# Substitutions in a nanobody against a DUF2203 family protein

The target is a protein of the DUF2203 family, from the bacterial candidate phyla. Its binding site combines helices, rich in hydrophobic side chains, with a short strand and neighboring loops that carry several charges.

Target sequence: MERIRNKIFSVEEANHMIPYLTQAMGSLTTMAREIGALQREMKVLGAIESSGATSRNQDVRSLRENEARCARLLEEFRAALQEVASNGCVLRDLDLGLVDFYTMARDRVVCLCWRIGEPRVMHWHPTDEGFSGRRPLAELP

Starting nanobody: QVQLVETGGGLVQPGGSLRLSCTASGFPVNFLTMTWYRQAPGKQRELVAVIDPSGNPLNYTDSVRGRFTISRDNTKNMVYLQMNSLKPEDTAVYYCNVEYSESWGQGTQVTVSS

This is the structural model for those sequences.
């Protein structure tokens, strides 16, 4: 509670974020997939090296190349996460593509809730609930 | 899809110790913040401890500070919660979670009875 104050969005401000978030979430999921694939490949190459088998120069180069690519992708992944947060958007679930925006309803902070693929913000929920507790925007007090 | 498995719970006497374990898969979890939560009967889930990807603890709730230690071993994709000097008020189901996921595991029951 005391660490960061979140931006308060109107519905219109949240809707304006959707094109950006759609692209950002797609990039994040692509990077996560690539990082996973590189980690699996590096695990295999590392096992070959540590098994005492004679390693070829190509296997050692491949391991180092994958390590360098993985490090660069991790920095990009972290930077992309930070950029989403710096806009005041709250990434809730990367697998499901869930993003929240804090908004004011009467005198309470609640969450506007958006899932990738939805054309606009159409739901909200209390701050102590998540996607499963989302309610139609028309019911927002 | 992320999958979370908590183990290590059990029944202990006050003053005892337990070590909880958590595995998380389906994400690049070694690069993400991990959190232990707990939920006592009839209460909301509360944060217990937070650890960053490098293994530095970021926060403990006040009631466990000095008694609980969060740690991780990224080579095993494991996060731990060492619980010492357990008290009856620590009785709860304990859950781990990875940031950017609203998926939850089954949790592990910790019961401290006097």
């Amino acid at each position: 509670m005391e660490r960061i104050r979140n931006k308060i969005f109107s519905v219109e401000e949240a809707n304006h974020m959707i094109p950006y978030l759609t692209q950002a979430m797609g990039s994040l999921t692509t990077m996560a997939r690539e990082i996973g694939a590189l980690q699996r490949e590096m695990k295999v190459l590392g096992a070959i090296e540590s098994s005492g088998a004679t390693s070829r120069n190509q296997d050692v180069r491949s391991l180092r190349e994958n390590e360098a690519r993985c490090a660069r992708l991790l920095e990009e992944f972290r930077a992309a996460l930070q950029e989403v947060a710096s806009n005041g958007c709250v990434l809730r679930d990367l697998d499901l593509g869930l993003v929240d925006f804090y908004t004011m309803a009467r005198d309470r902070v609640v969450c506007l809730c958006w899932r990738i693929g939805e054309p606009r913000v159409m739901h909200w929920h209390p701050t102590d609930e998540g996607f499963s507790g989302r309610r139609p925007l028309a019911e927002l007090p | 899809q992320v999958q979370l498995v908590e183990t290590g719970g059990g029944l202990v006497q006050p003053g005892g110790s337990l070590r909880l374990s958590c595995t998380a898969s389906g994400f690049p979890v070694n690069f993400l913040t991990m959190t232990w939560y707990r939920q006592a009967p009839g209460k909301q889930r509360e944060l217990v401890a937070v650890i960053d990807p490098s293994g530095n603890p970021l926060n403990y709730t006040d009631s466990v500070r000095g008694r609980f230690t969060i740690s991780r071993d990224n080579t095993k994709n494991m996060v731990y919660l060492q619980m010492n000097s357990l008290k009856p008020e620590d009785t709860a189901v304990y859950y781990c979670n990875v940031e950017y996921s609203e998926s939850w595991g089954q949790g592990t029951q910790v019961t401290v009875s006097s």

Residues are numbered sequentially along each chain, without an antibody numbering scheme. All structures and outcomes described here are unverified predictions from a structural model.

At the start, the nanobody's CDR1 rested on the target: F27 against target L94 and D95, P28 against A32 and I35, and F31 against L74. In CDR3, Y100, S101 and E102 ran alongside target R92 to L94, making backbone hydrogen bonds. Each step was built on, and compared with, the baseline, meaning the best design up to that point.

## Step 1: P28I and F31R

The P28I/F31R variant seemed, in the model, to bind far less strongly than the baseline. No reliable pose emerged. Placing a charge where binder F31 had covered the hydrophobic target L74 may have been costly, as may losing the rigid proline. The pair was discarded.

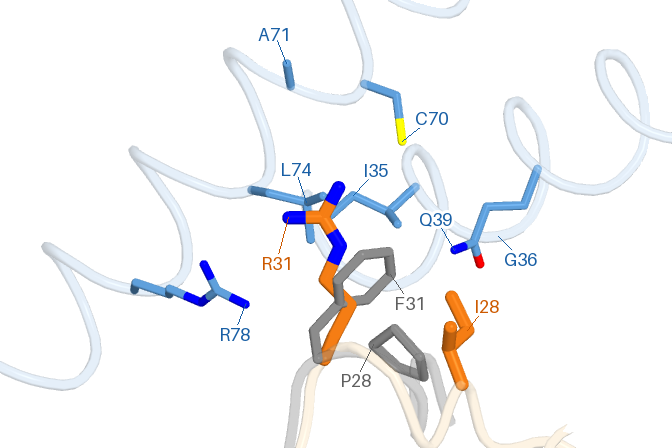
P28I and F31R laid onto the earlier pose near target I35, Q39, L74 and R78, with old side chains gray, new ones orange and target residues blue. Dashes in these pictures mark polar contacts in a single prediction; a bond that most other predictions lack is treated as absent in the text.

## Step 2: P28A and F31Y

One would expect the P28A/F31Y variant to bind much more weakly than the baseline. It could not be placed with confidence either. Alanine offers target A32 and I35 less surface than proline, while tyrosine adds a hydroxyl near target L74. Either could have been responsible.

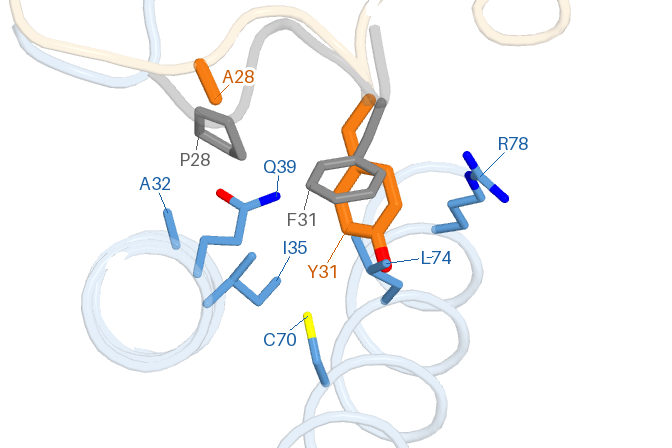
P28A and F31Y laid onto the earlier pose near target A32, I35 and L74.

## Step 3: F31D and P53E

Predicted binding deteriorated after F31D and P53E. Binder position 53, in CDR2, previously had no stable contact and now formed a salt bridge with target R78. Binder D31 still touched target L74, but F27 lost its packing on target D95. A carboxylate against leucine plausibly cost more than the salt bridge returned.

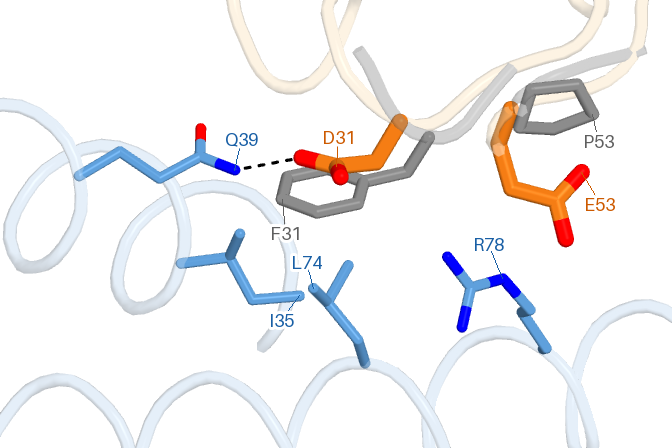
F31D and P53E with target I35, L74 and R78.

## Step 4: F31L and S103G

Put simply, F31L with S103G was predicted to make the nanobody stick less tightly. Binder S103 had only grazed target D93, yet the variant had no dependable pose. Glycine may have loosened CDR3, although this step alone could not separate the substitutions.

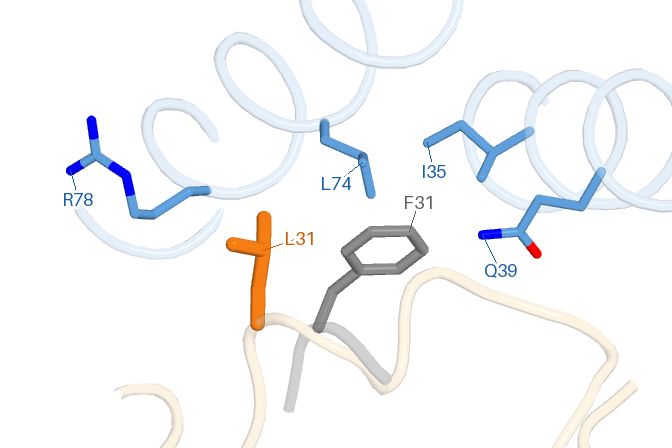
F31L with target I35, Q39, L74 and R78.

## Step 5: F31L

F31L alone was predicted to be about neutral for binding. Leucine packed on target L74 as phenylalanine had, and binder Y100 gained contact with target L94. An aromatic ring therefore seemed unnecessary at position 31, and the previous loss pointed to S103G or the combination. The baseline stayed unchanged.

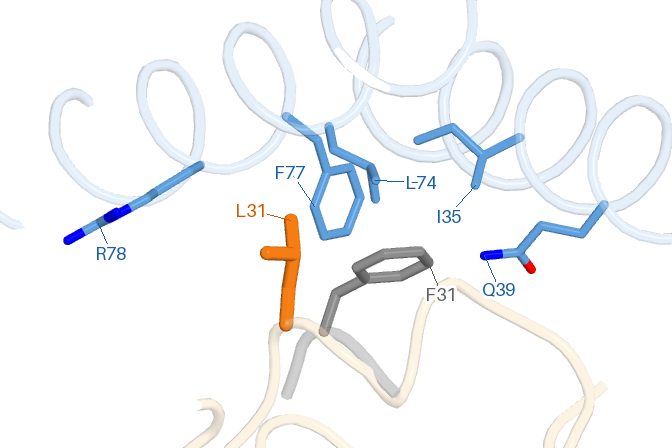
F31L with target I35, L74 and F77.

## Step 6: F31L and L32I

In comparison to the baseline, the nanobody carrying F31L and L32I showed a large loss of predicted affinity. No convincing pose was found. Since F31L alone was tolerated, L32I was the likelier cause. Binder L32 only brushed target F77, so branching closer to the backbone may have disturbed the shape of CDR1.

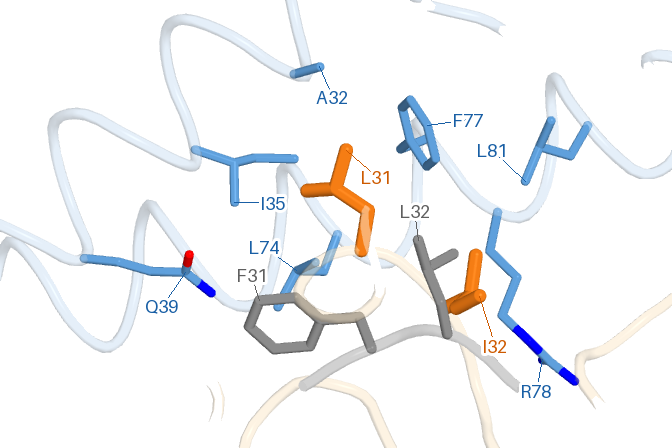
F31L and L32I with target L74, F77 and L81.

## Step 7: P53V and Y100V

The P53V/Y100V variant appeared to bind far less strongly in the model. Its placement was uncertain. Binder P53 had no lasting contact, whereas Y100 had packed on target L81 and L91. The much shorter valine probably could not fill that space, though P53V may have contributed.

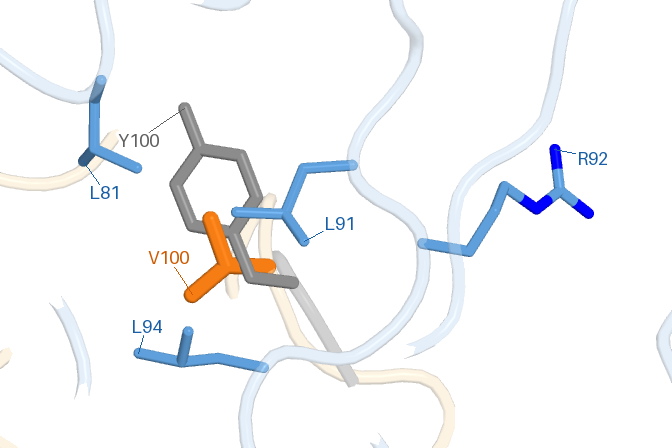
Y100V with target L81, L91 and L94.

## Step 8: F31I and T33G

The F31I/T33G variant would be expected to bind more tightly than the baseline. Where binder F31 had packed only on target L74, I31 also reached I35 and F77. Binder F27 gained target A32 and binder L32 settled on target F77, while V2 lost its backbone hydrogen bond to target D95.

Binder position 33 made no steady contact before or after. Isoleucine may have fitted the helices better, or glycine may have let the loop adjust. Both entered the new baseline.

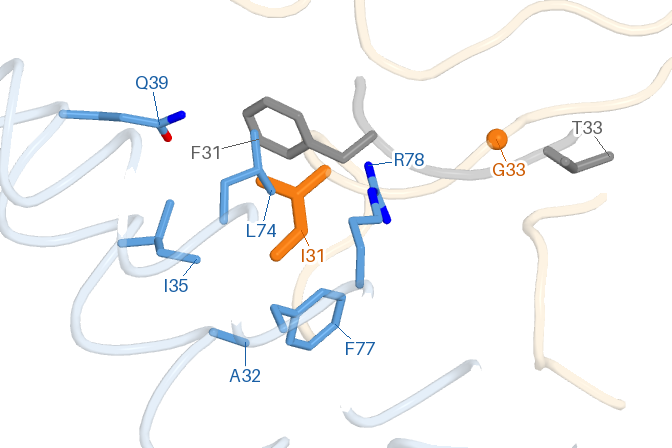
F31I and T33G with target A32, I35, L74 and F77.

## Step 9: S101R

Computed binding improved after S101R. Binder R101 kept serine's backbone hydrogen bond with target R92, and the backbone bond to target D95 passed from binder Q1 to V2. These contacts did not clearly explain the gain. S101R was carried forward.

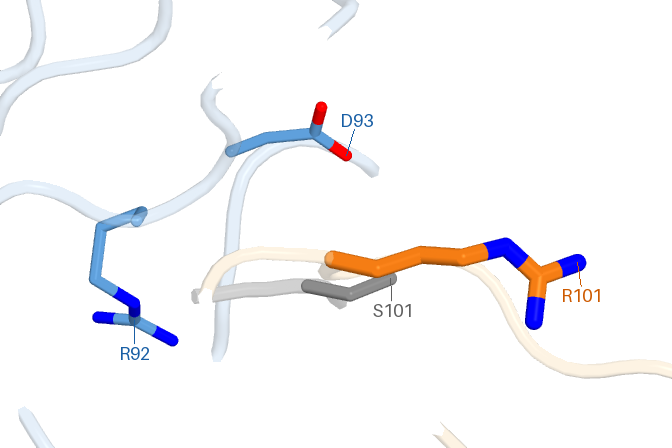
S101R with target R92 and D93.

## Step 10: Y100L

In plain terms, Y100L made the nanobody stick far less tightly in the model. Leucine kept tyrosine's packing on target L81 and L91 and its backbone bond with L94, and even added F77. The contacts thus did not account for the loss. Tyrosine's broad ring may provide a fit that merely touching the same residues cannot.

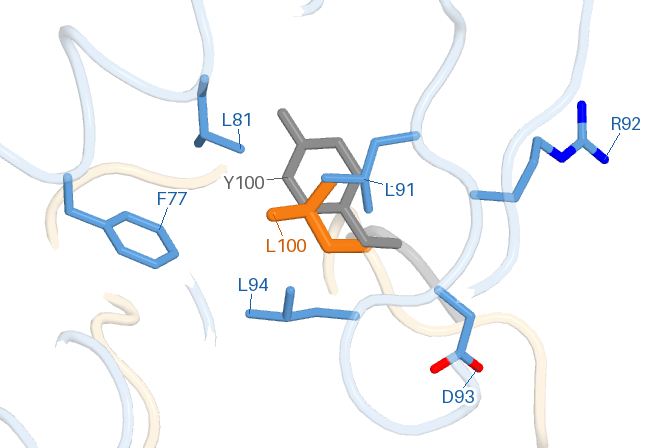
Y100L with target F77, L81, L91 and L94.

## Step 11: Y100P

Y100P was predicted to be strongly unfavorable for binding. The model found no trustworthy pose. Proline removes the ring that lay on target L81 and L91, and it lacks a backbone NH, which could also have disrupted pairing with target L94.

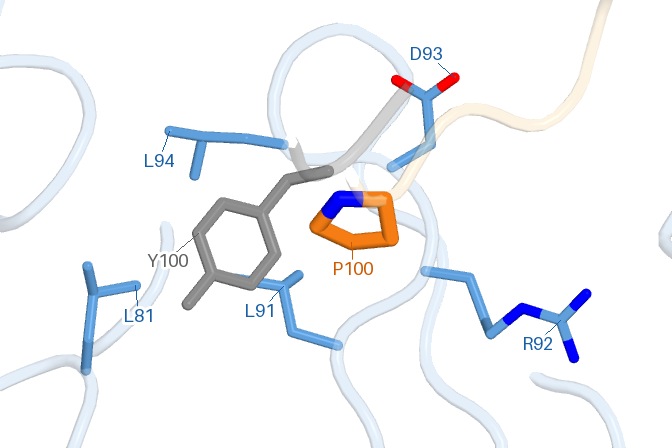
Y100P laid onto the earlier pose near target L81, L91 and L94.

## Step 12: L32V and E102Q

Relative to the baseline, the nanobody carrying L32V and E102Q showed a steep drop in computed affinity. The shorter binder V32 no longer reached target F77. Binder Q102 kept its contacts with target R92 and D93 but lost glutamate's hydrogen bond to the backbone of target F131.

The pose shifted, costing binder V2, F27 and I31 their contacts with target D95, A32 and I35, respectively. New packing of binder P28 on target F77 and a salt bridge from binder R101 to target D95 apparently did not compensate.

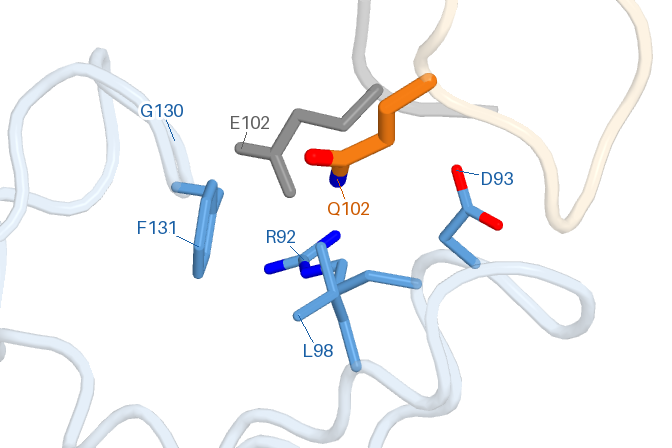
E102Q with target R92, D93 and F131.

## Step 13: I31L and E102Q

The model suggested that the I31L/E102Q variant bound less strongly than the baseline. Binder L31 held target L74 and F77 but lost I35, and Q102 again missed the backbone of target F131. Neutral glutamine is a weaker hydrogen-bond acceptor than glutamate, which may have mattered in both steps, although E102Q was never tried alone.

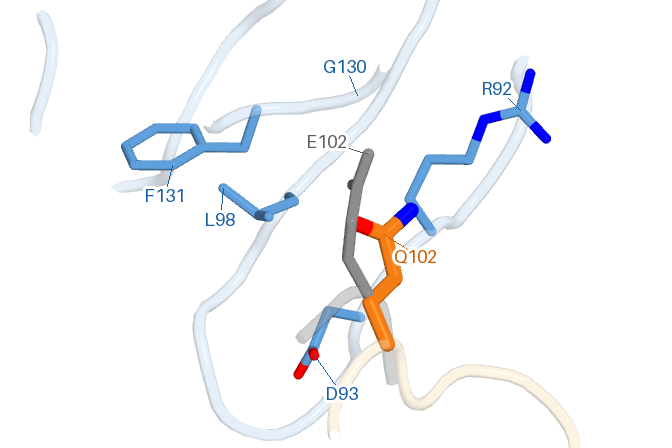
E102Q with target R92, D93, G130 and F131.

## Step 14: L32F

One would expect the L32F variant to bind about as tightly as the baseline. Phenylalanine packed on target F77 just as leucine had, and binder R101 gained packing and a salt bridge with target D95, without evident benefit. Position 32 seemed to accept bulk more readily than the beta-branched isoleucine or valine. The baseline kept leucine.

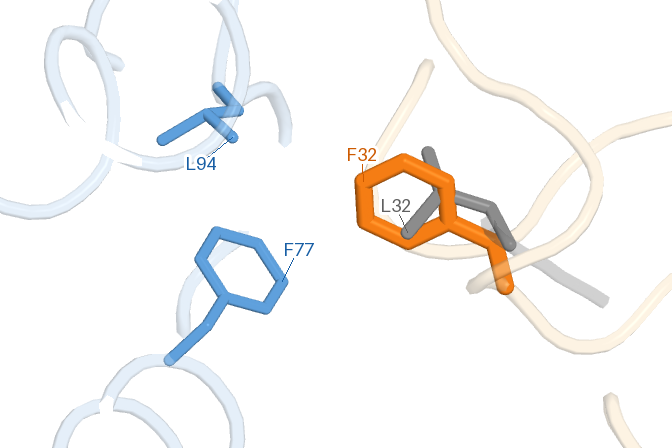
L32F with target F77 and L94.

## Step 15: Y100Q

Modelled binding deteriorated sharply after Y100Q. No pose could be assigned with confidence. A flexible, polar side chain was presumably a poor partner for target L81 and L91. Given that leucine had also fared badly, the position appeared to need tyrosine's size and shape as well as hydrophobic surface.

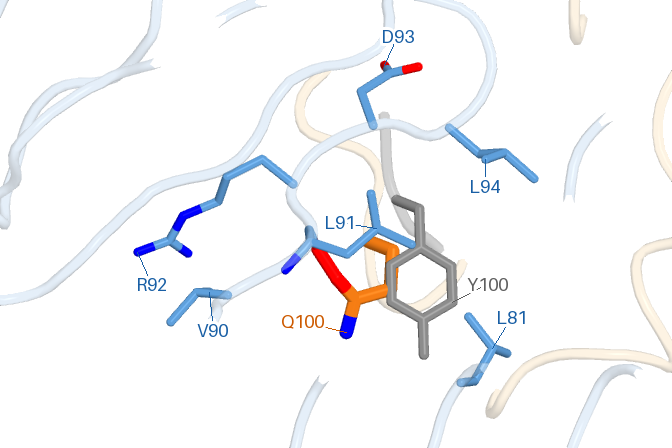
Y100Q with target L81, L91 and L94.

## Step 16: P28F

Put simply, P28F was predicted to make the nanobody stick more tightly. In the baseline, proline had packed only on target A32. Phenylalanine reached target L28, T29, A32, F77, L94 and D95, apparently filling a largely hydrophobic hollow between the helices and the loop.

Binder F27 gave up target L94 but gained target R33 and a backbone hydrogen bond to D95, while V2 lost its own bond to that residue. Binder L32 picked up target L94. P28F joined the baseline.

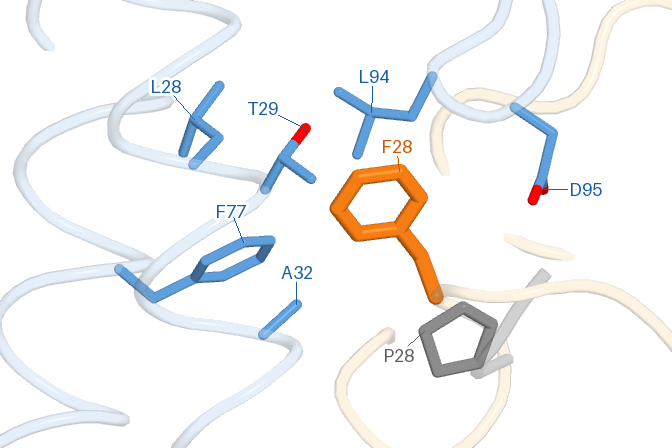
P28F with target L28, T29, A32, F77, L94 and D95, with the old binder laid onto the new pose.

## Step 17: S54L and R101S

S54L together with R101S was computed to be favorable for binding. Binder S54 had made no stable contact, whereas L54 packed on target L74, as P53 now did too. Restoring serine at binder position 101 traded the salt bridge that arginine had by then formed with target D95 for the backbone bond with R92. Binder Q1 also gained packing on target L96, and E102 on R92.

Hydrophobic cover from CDR2 and restored backbone pairing were both plausible contributors. The pair became the baseline.

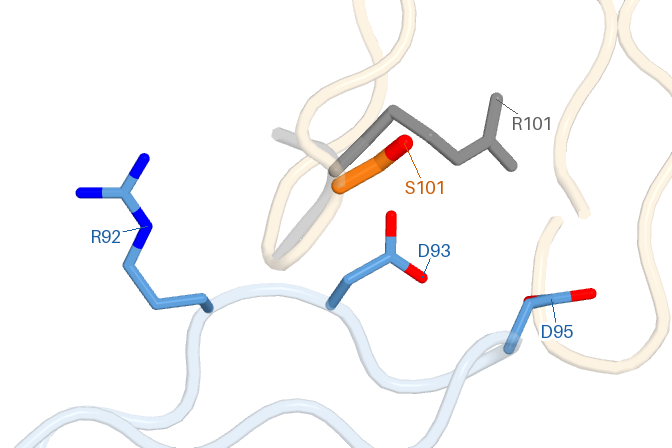
R101S with target R92, D93 and D95.

## Step 18: G26R and L54I

Compared with the baseline, the nanobody carrying G26R and L54I showed a large loss of predicted affinity. Binder G26 had scarcely touched target D95. Arginine formed a salt bridge with it, and binder Q1 gained a backbone bond to it. However, binder V2 and F27 lost their hold on target D95, F27 left target T29, and I54 no longer held target L74. Arginine may have distorted CDR1, or isoleucine may have lacked leucine's reach. Neither was kept.

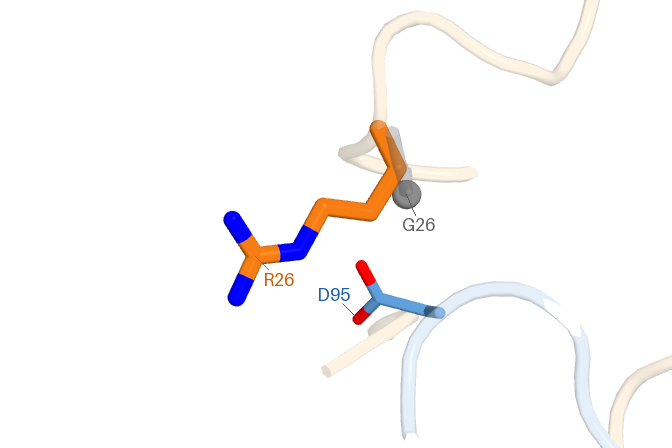
G26R with target D95.

## The final design

The best design came from step 17. It carried P28F, F31I, T33G and S54L, with position 101 back at serine. It was predicted to bind far better than the starting nanobody, with a confidently modelled interface. This included a salt bridge from binder E99 to target R78 and packing of framework T75 on target K43.

Final nanobody: QVQLVETGGGLVQPGGSLRLSCTASGFFVNILGMTWYRQAPGKQRELVAVIDPLGNPLNYTDSVRGRFTISRDNTKNMVYLQMNSLKPEDTAVYYCNVEYSESWGQGTQVTVSS

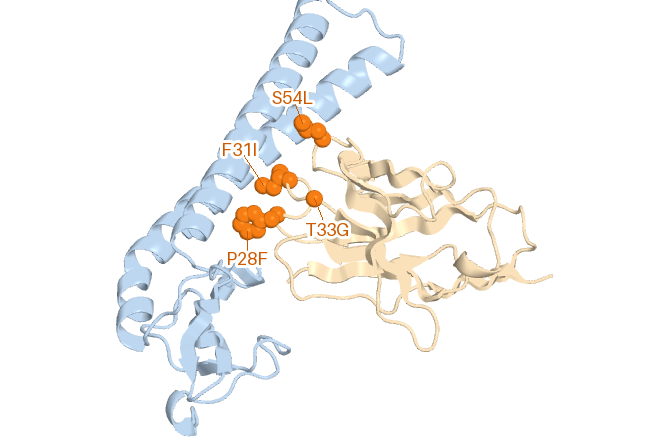
The final complex, with the target pale blue, the nanobody pale orange and side chains that differ from the start as orange spheres.

## What this target wants from a binder

On the target's helices, the predictions favor well-fitted hydrophobic side chains. Binder position 28 did best with phenylalanine reaching toward target L28, F77 and L94. Isoleucine at 31, introduced alongside glycine at 33, spanned target I35, L74 and F77. Leucine or phenylalanine at 32 met target F77, and leucine at 54 helped cover target L74.

Along the target's strand, they favor an intact CDR3: tyrosine at 100 against target L81 and L91, backbone pairing from 100 and 101, and glutamate at 102 to engage target R92 and the backbone of F131.

They disfavor replacing Y100 with smaller residues. With less certainty, because these substitutions came in pairs, they also argue against a charge at 31, beta-branching at 32 or 54, glutamine at 102 and glycine at 103. Added salt bridges to target R78 or D95 were no dependable route to higher predicted affinity, especially when existing packing or backbone bonds were lost.